Interviewer: The target is a copper chaperone from Cohaesibacter.

Target sequence: MIKLNVQEMACGGCVKSVTEAVKGVDASAEVDASLETGEVKVESGANPEAIRTAIEEAGFPAALA

Starting minibinder sequence: SAELDRMLAELEAMLDKLPGADRLRHALKIARHLVERRGEIVKRLLKEAESKGDREKVIQLGEKFFKLNKEMLEELRGMIEAAMN

Predicted starting complex, target first:
């Protein structure tokens, strides 16, 4: 379980974008994102920094929680 | 892109007519920042590309960003229109 704080998610389309970025690293990942809190939970065996970097490269400031 | 800039201006004009929509104004501000940040990412990656294959990958990313940005702004338009009715 990888937990991140992700900023600048304005609406459902942003959640889709973050989800797609994570799946670009690990196609089998499960992603649960909250627009209200900015918390993103990722079930993946991938490197947490790789996940964080992918989210930032999709345009969303992200920090490991 | 001129199309995304036009869409953003249209949404801002719609929100100017809608008092009490602070949450939607905030969402639009965030959307504008995301459009700008994605443009900056593409520009940076194009400058760093050292091969034709790398340039093609960055161009494909830009196309993906344009589609995602357009979908996001259409979603916001729908939310604003619902609030106006």
């Amino acid at each position: 379980m990888i937990k991140l704080n992700v900023q600048e998610m304005a609406c459902g389309g942003c959640v889709k974008s973050v989800t797609e970025a994570v799946k670009g690293v690990d196609a089998s990942a499960e992603v649960d994102a909250s627009l209200e809190t900015g918390e993103v939970k990722v079930e993946s065996g991938a490197n947490p920094e790789a996940i964080r970097t992918a989210i930032e490269e999709a345009g969303f400031p992200a920090a490991l929680a | 892109s001129a199309e995304l800039d036009r869409m953003l201006a249209e949404l801002e004009a719609m929100l100017d007519k809608l008092p009490g929509a602070d949450r939607l104004r905030h969402a639009l501000k965030i959307a504008r920042h995301l459009v700008e940040r994605r443009g900056e990412i593409v520009k940076r990656l194009l400058k760093e590309a050292e091969s034709k294959g790398d340039r093609e990958k960055v161009i494909q990313l830009g196309e993906k960003f344009f589609k995602l940005n357009k979908e996001m702004l259409e979603e916001l338009r729908g939310m604003i229109e619902a609030a106006m009715n």

Every structure here is computed, and every binding outcome is inferred from those predictions rather than measured.

Is the mutant with binder edits A27I and H33R predicted to strengthen or weaken binding?

Designer: It is predicted to strengthen it greatly. On binder helix 2, Ala27 only grazes target Ala10, whereas the larger Ile27 packs against it. His33 hardly reaches target Glu8, while Arg33 forms a salt bridge with it. Binder Arg44 also gains a salt bridge to target Glu57. The edits arrive together, so this comparison cannot divide the credit. Both are kept, and this mutant becomes the reference, the best design so far.

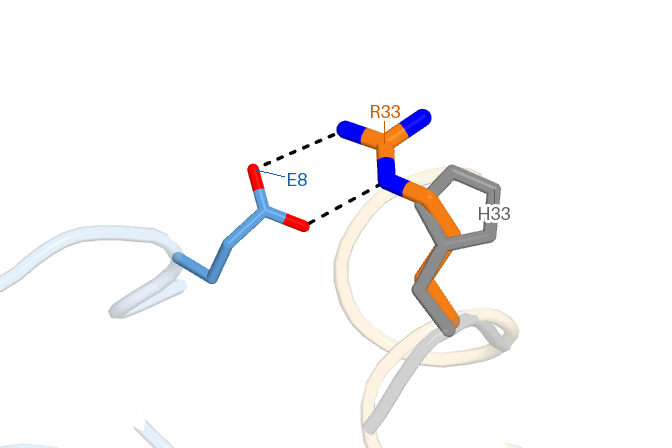
H33R beside target Glu8, with the old side chain gray, the new one orange and the target residue blue. Throughout, dashed lines are the polar contacts of just the one model drawn; the text counts only contacts that most of the models share.

Interviewer: Is the mutant with I30D and R33S worse at binding than the reference?

Designer: Yes, it is predicted to be far worse. In the reference, binder Ile30 rests against target Glu8 and Ala10, and Arg33 pairs with that glutamate. The mutant has no reliable bound arrangement. Removing a positive charge and adding a negative one near Glu8 plausibly turns attraction into repulsion. Edits that bring no improvement are dropped, so the reference stands.

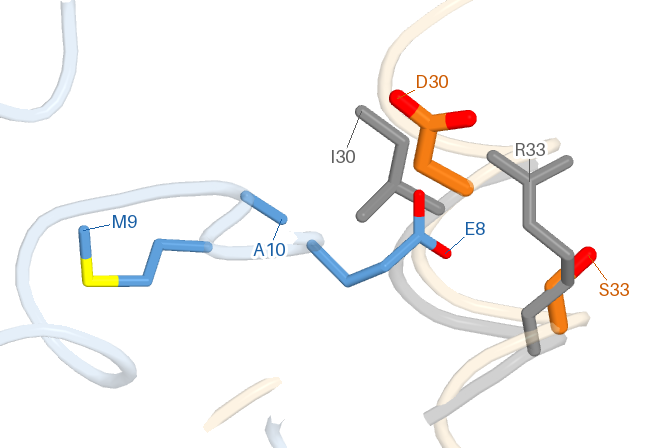
I30D and R33S laid onto the earlier design's pose, with target Glu8, Met9 and Ala10.

Interviewer: Which binds more tightly, the K43E mutant or the reference?

Designer: The reference, according to the prediction. Neither lysine nor glutamate at this helix 2 position keeps a consistent contact with the target, so the contacts don't explain the cost of reversing the charge.

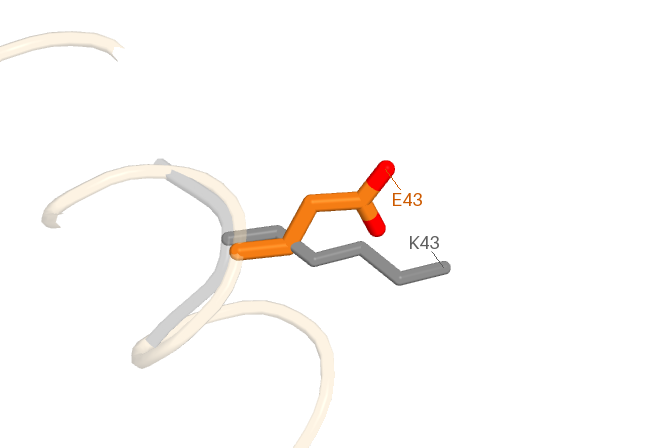
K43E, with no target residue close enough to be drawn.

Interviewer: Summarise the binding consequence of R38K.

Designer: Greatly reduced predicted binding. Arg38, on binder helix 2, hydrogen-bonds to target Ser17 and the backbone of Ala58. With lysine, the binder's placement becomes uncertain. The charge is unchanged, which suggests that the site needs arginine's branched guanidinium group to span both partners.

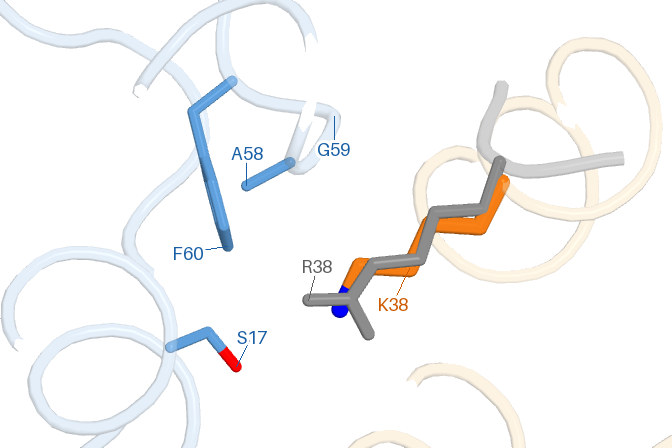
R38K with target Ser17, Ala58, Gly59 and Phe60.

Interviewer: Help me understand how A31E affects recognition of the target.

Designer: Predicted recognition suffers. Ala31, on binder helix 2, brushes target Ala10, and Glu31 only skims Ala10 and Cys11. Meanwhile, binder Glu75 on helix 3 loses its packing against target Cys11 and its hydrogen bonds to the backbone of Gly12 and Gly13. The added carboxylate may push Glu75 out of place.

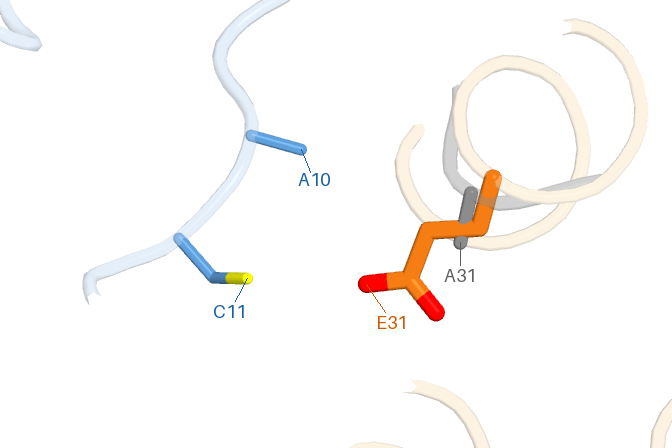
A31E beside target Ala10 and Cys11.

Interviewer: Is A2E predicted to strengthen or weaken binding?

Designer: Neither; predicted binding stays about the same. This position on binder helix 1 has no lasting contact with the target as either alanine or glutamate, which probably explains its tolerance. The reference keeps Ala2.

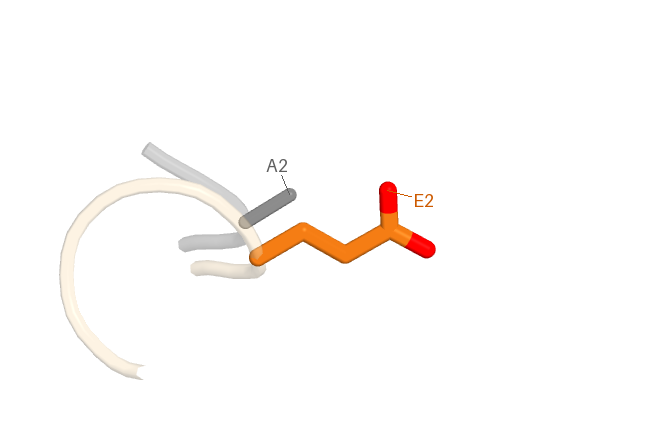
A2E, with no target residue near enough to show.

Interviewer: Is the I30V mutant worse at binding than the reference?

Designer: Yes, it is predicted to be worse. Val30 still sits against target Glu8 and Ala10, as Ile30 does. Valine is one carbon smaller, so it may fill the space between binder helix 2 and that loop less snugly.

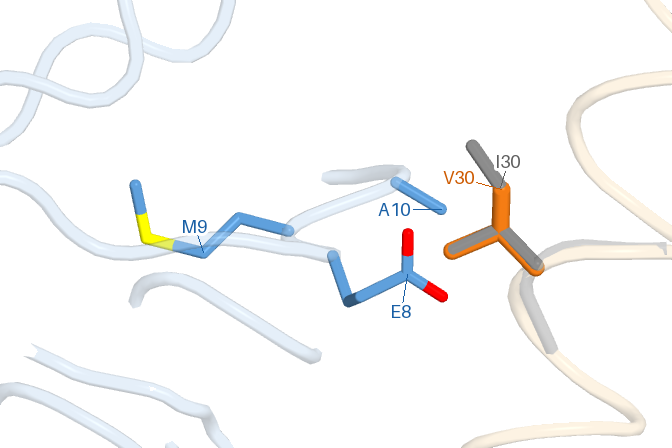
I30V with target Glu8, Met9 and Ala10.

Interviewer: Compare the I30N mutant with the reference: which binds more tightly?

Designer: The reference does, by a wide predicted margin. Asn30 retains the packing against target Glu8 and Ala10. Binder Arg23 even gains a salt bridge to target Glu36, and Arg33 adds packing against Glu8, but these don't compensate. A likely reason is that a polar amide gives up water to occupy a spot better suited to a hydrocarbon.

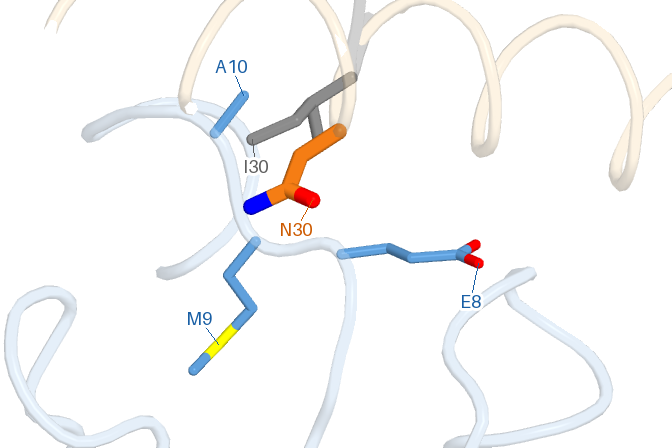
I30N with target Glu8, Met9 and Ala10.

Interviewer: Sum up what R37L does to binding.

Designer: It sharply reduces predicted binding. In the reference, Arg37 on binder helix 2 forms a salt bridge with target Glu8, hydrogen-bonds to the backbone of Gly59, and lies against Gly59 and Pro61. The mutant has no convincing docked position, presumably because leucine can supply neither polar interaction.

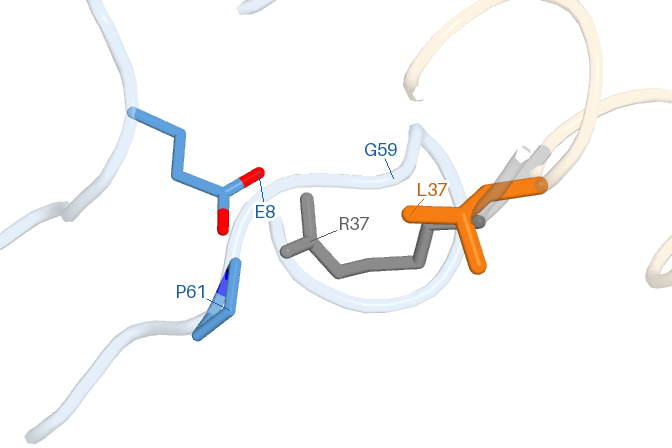
R37L with target Glu8, Gly59 and Pro61.

Interviewer: I wonder how R33Y affects recognition.

Designer: Recognition suffers badly in the prediction. Binder Arg33 pairs with target Glu8, and with tyrosine there, no dependable complex emerges. A neutral ring cannot replace the salt bridge, and its bulk may also fit poorly.

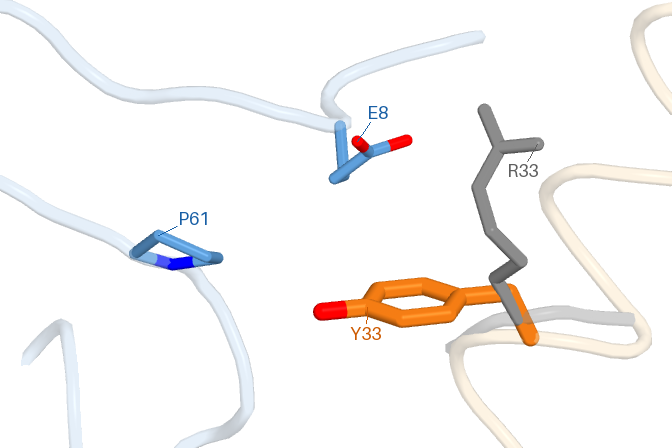
R33Y beside target Glu8 and Pro61.

Interviewer: Is K64Q expected to strengthen or weaken binding?

Designer: It is expected to weaken it. On binder helix 3, both Lys64 and Gln64 make only glancing contact with target Glu20. Binder Met72 gains packing against target Cys11, with no net benefit. The contacts offer no clear explanation, though lysine may attract Glu20 from a distance.

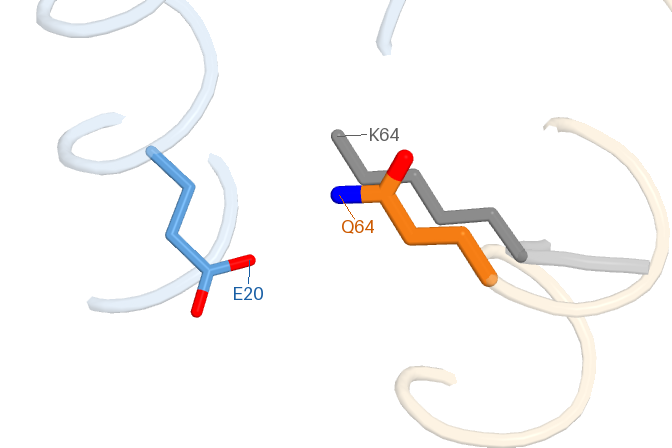
K64Q beside target Glu20.

Interviewer: Is the L76I mutant a worse binder than the reference?

Designer: No, it is predicted to be better. Leu76, on binder helix 3, presses against target Cys11, while Ile76 only grazes it. Less contact doesn't itself explain the gain, although the different branching might let the helix settle more comfortably. L76I is carried forward into the new reference.

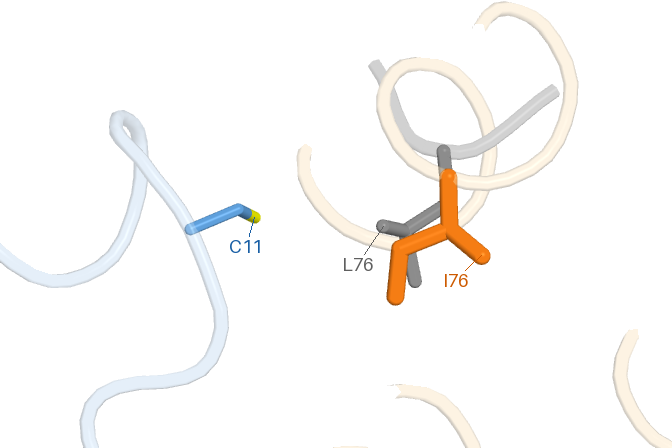
L76I beside target Cys11.

Interviewer: Between the R38P mutant and that reference, which binds more tightly?

Designer: The reference is predicted to bind far more tightly. Proline cannot make Arg38's hydrogen bonds to target Ser17 and the Ala58 backbone, and the mutant has no trustworthy placement. Proline may also distort helix 2, but lysine fares badly here too, so losing arginine could be enough.

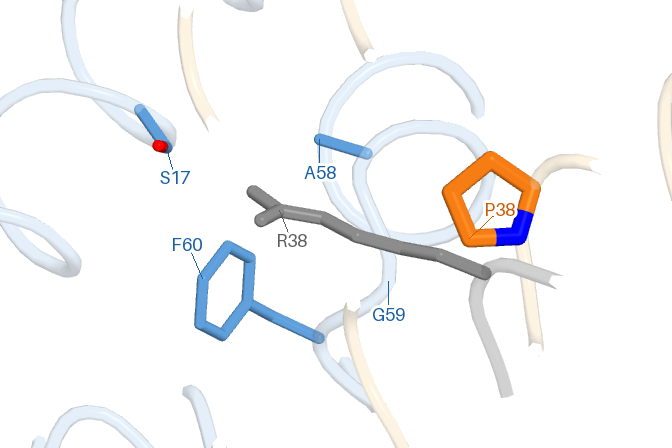
R38P with target Ser17, Ala58, Gly59 and Phe60.

Interviewer: Summarise the binding consequence of D22E.

Designer: Essentially unaltered predicted binding. The edit preserves the charge on binder helix 2, and neither side chain consistently reaches the target. Binder Arg37 picks up packing against target Glu8 without any clear advantage, so Asp22 stays.

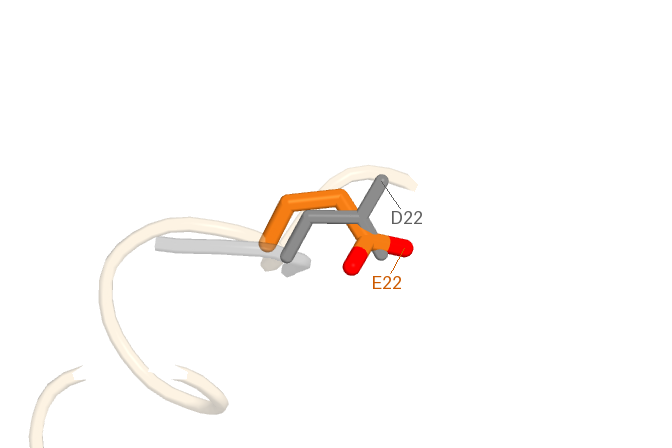
D22E, with no target residue close enough to appear.

Interviewer: Could you explain how R33S on its own affects recognition?

Designer: Predicted recognition suffers greatly. Binder Ser33 still reaches target Glu8, but through a hydrogen bond in place of arginine's salt bridge. Together with the tyrosine result, this suggests that a hydroxyl is a poor substitute for a long, positively charged side chain here.

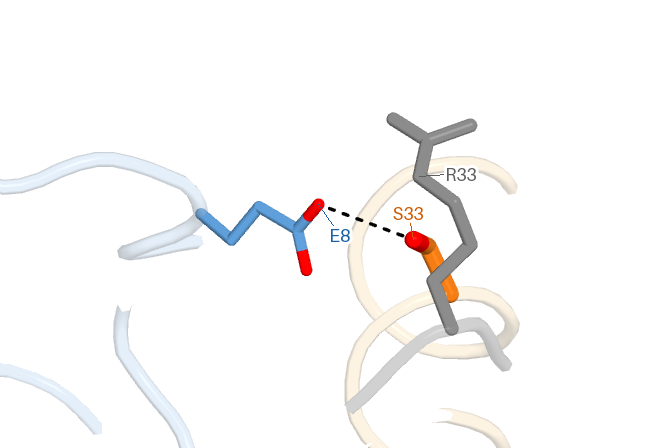
R33S beside target Glu8.

Interviewer: Is L68A predicted to strengthen or weaken binding?

Designer: It is predicted to strengthen it. Leu68, on binder helix 3, lightly brushes target Ser17 and Glu20, and Ala68 brushes only Ser17. No new contact accounts for the gain. Perhaps trimming a greasy side chain beside polar residues relieves crowding, while alanine still supports the helix. L68A joins the reference.

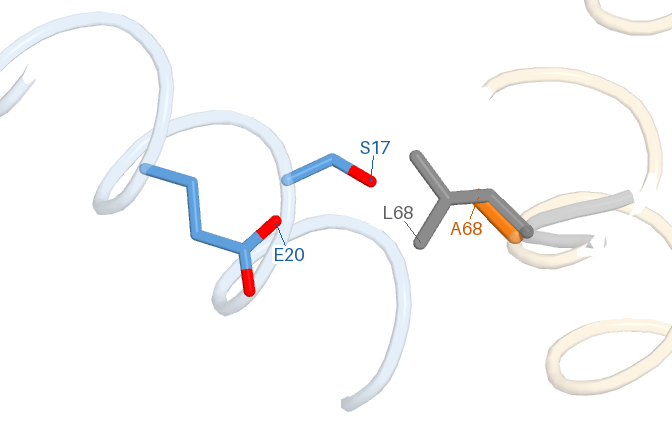
L68A beside target Ser17 and Glu20.

Interviewer: Does the R37K mutant bind worse than this reference?

Designer: Yes, far worse in the prediction. Lys37 keeps the packing against target Gly59, but loses arginine's hydrogen bond to that backbone, its salt bridge with Glu8, and its packing against Glu8 and Pro61. Binder Ile27 also stops packing against target Ala10. Positive charge alone seems insufficient without arginine's reach and hydrogen-bonding geometry.

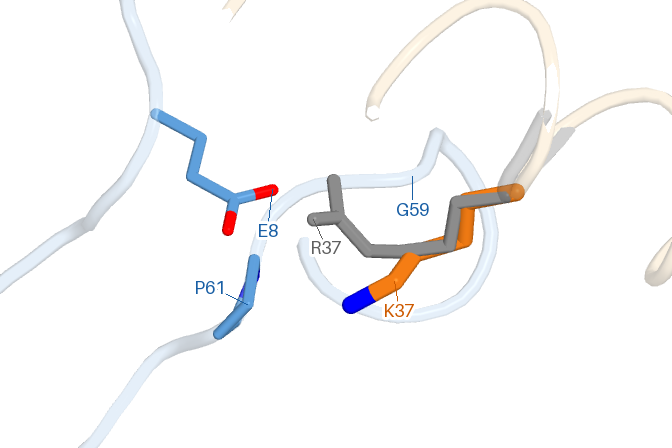
R37K with target Glu8, Gly59 and Pro61.

Interviewer: Compare R38V with the reference: which holds the target more tightly?

Designer: The reference, and the predicted gap is large. Valine's short, nonpolar side chain cannot link target Ser17 and the Ala58 backbone as Arg38 does, and the mutant has no well-defined binding mode. Lysine, proline and valine all point to a need for arginine itself.

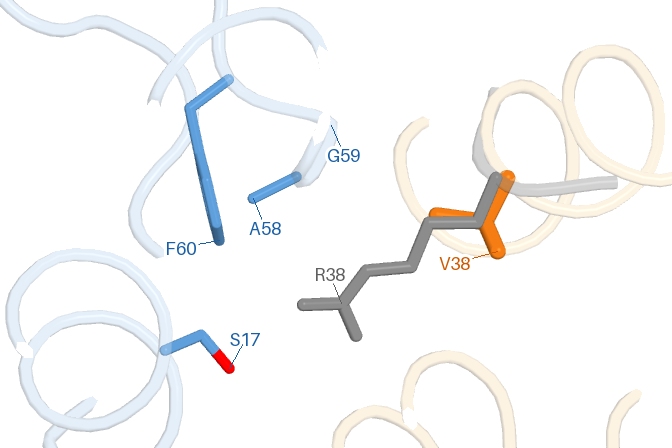
R38V laid onto the earlier design's pose, with target Ser17, Ala58, Gly59 and Phe60.

Interviewer: What is the binding consequence of F65Y?

Designer: Reduced predicted binding. Phe65, on binder helix 3, rests on target Ala58. Tyr65 keeps that contact and adds a hydrogen bond to the backbone of target Glu57. The new bond may not repay the cost of stripping water from the hydroxyl, so Phe65 stays.

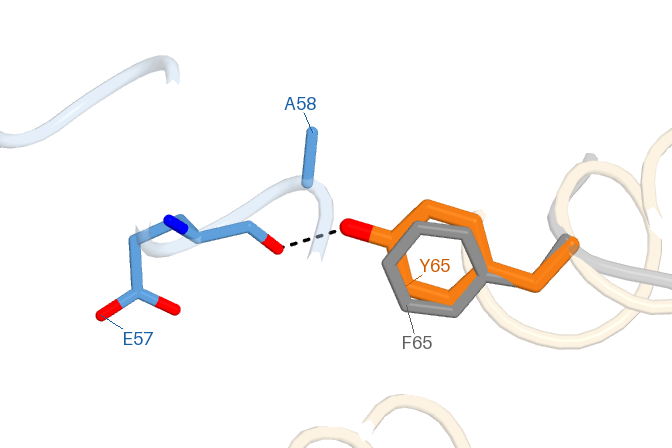
F65Y beside target Glu57 and Ala58.

Interviewer: Which design comes out best overall?

Designer: The one carrying A27I, H33R, L68A and L76I. It is predicted to bind far better than the start, and its interface is modelled with confidence.

Final sequence: SAELDRMLAELEAMLDKLPGADRLRHILKIARRLVERRGEIVKRLLKEAESKGDREKVIQLGEKFFKANKEMLEEIRGMIEAAMN

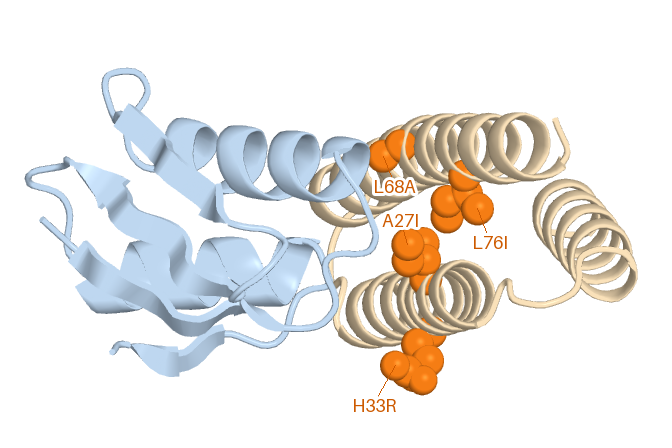
The whole final complex, with the target pale blue, the binder pale orange and the side chains that differ from the start as orange spheres.

Interviewer: What does this target want from a binder?

Designer: The predictions favor three arginines on binder helix 2: Arg33 pairing with target Glu8, Arg37 linking Glu8 to the Gly59 backbone, and Arg38 spanning Ser17 and the Ala58 backbone. They also favor hydrophobic packing beside them, especially binder Ile30 against target Glu8 and Ala10. Binder Ile27 covers target Ala10, Leu34 lies on Gly59 and Phe60, and Ile41 and Arg44 engage Glu57, though none of those four is tested alone.

On binder helix 3, the predictions favor phenylalanine at 65 against target Ala58, a small alanine at 68 and isoleucine at 76. Two untested acidic residues complete the interface: binder Glu71 pairs with target Lys16, and Glu75 hydrogen-bonds to the backbone of target Gly12 and Gly13.

They disfavor replacing any of the three arginines, even with lysine at 37 or 38, and making position 30 smaller or polar. They also argue against glutamate at 31 or 43, glutamine at 64 and an added hydroxyl at 65.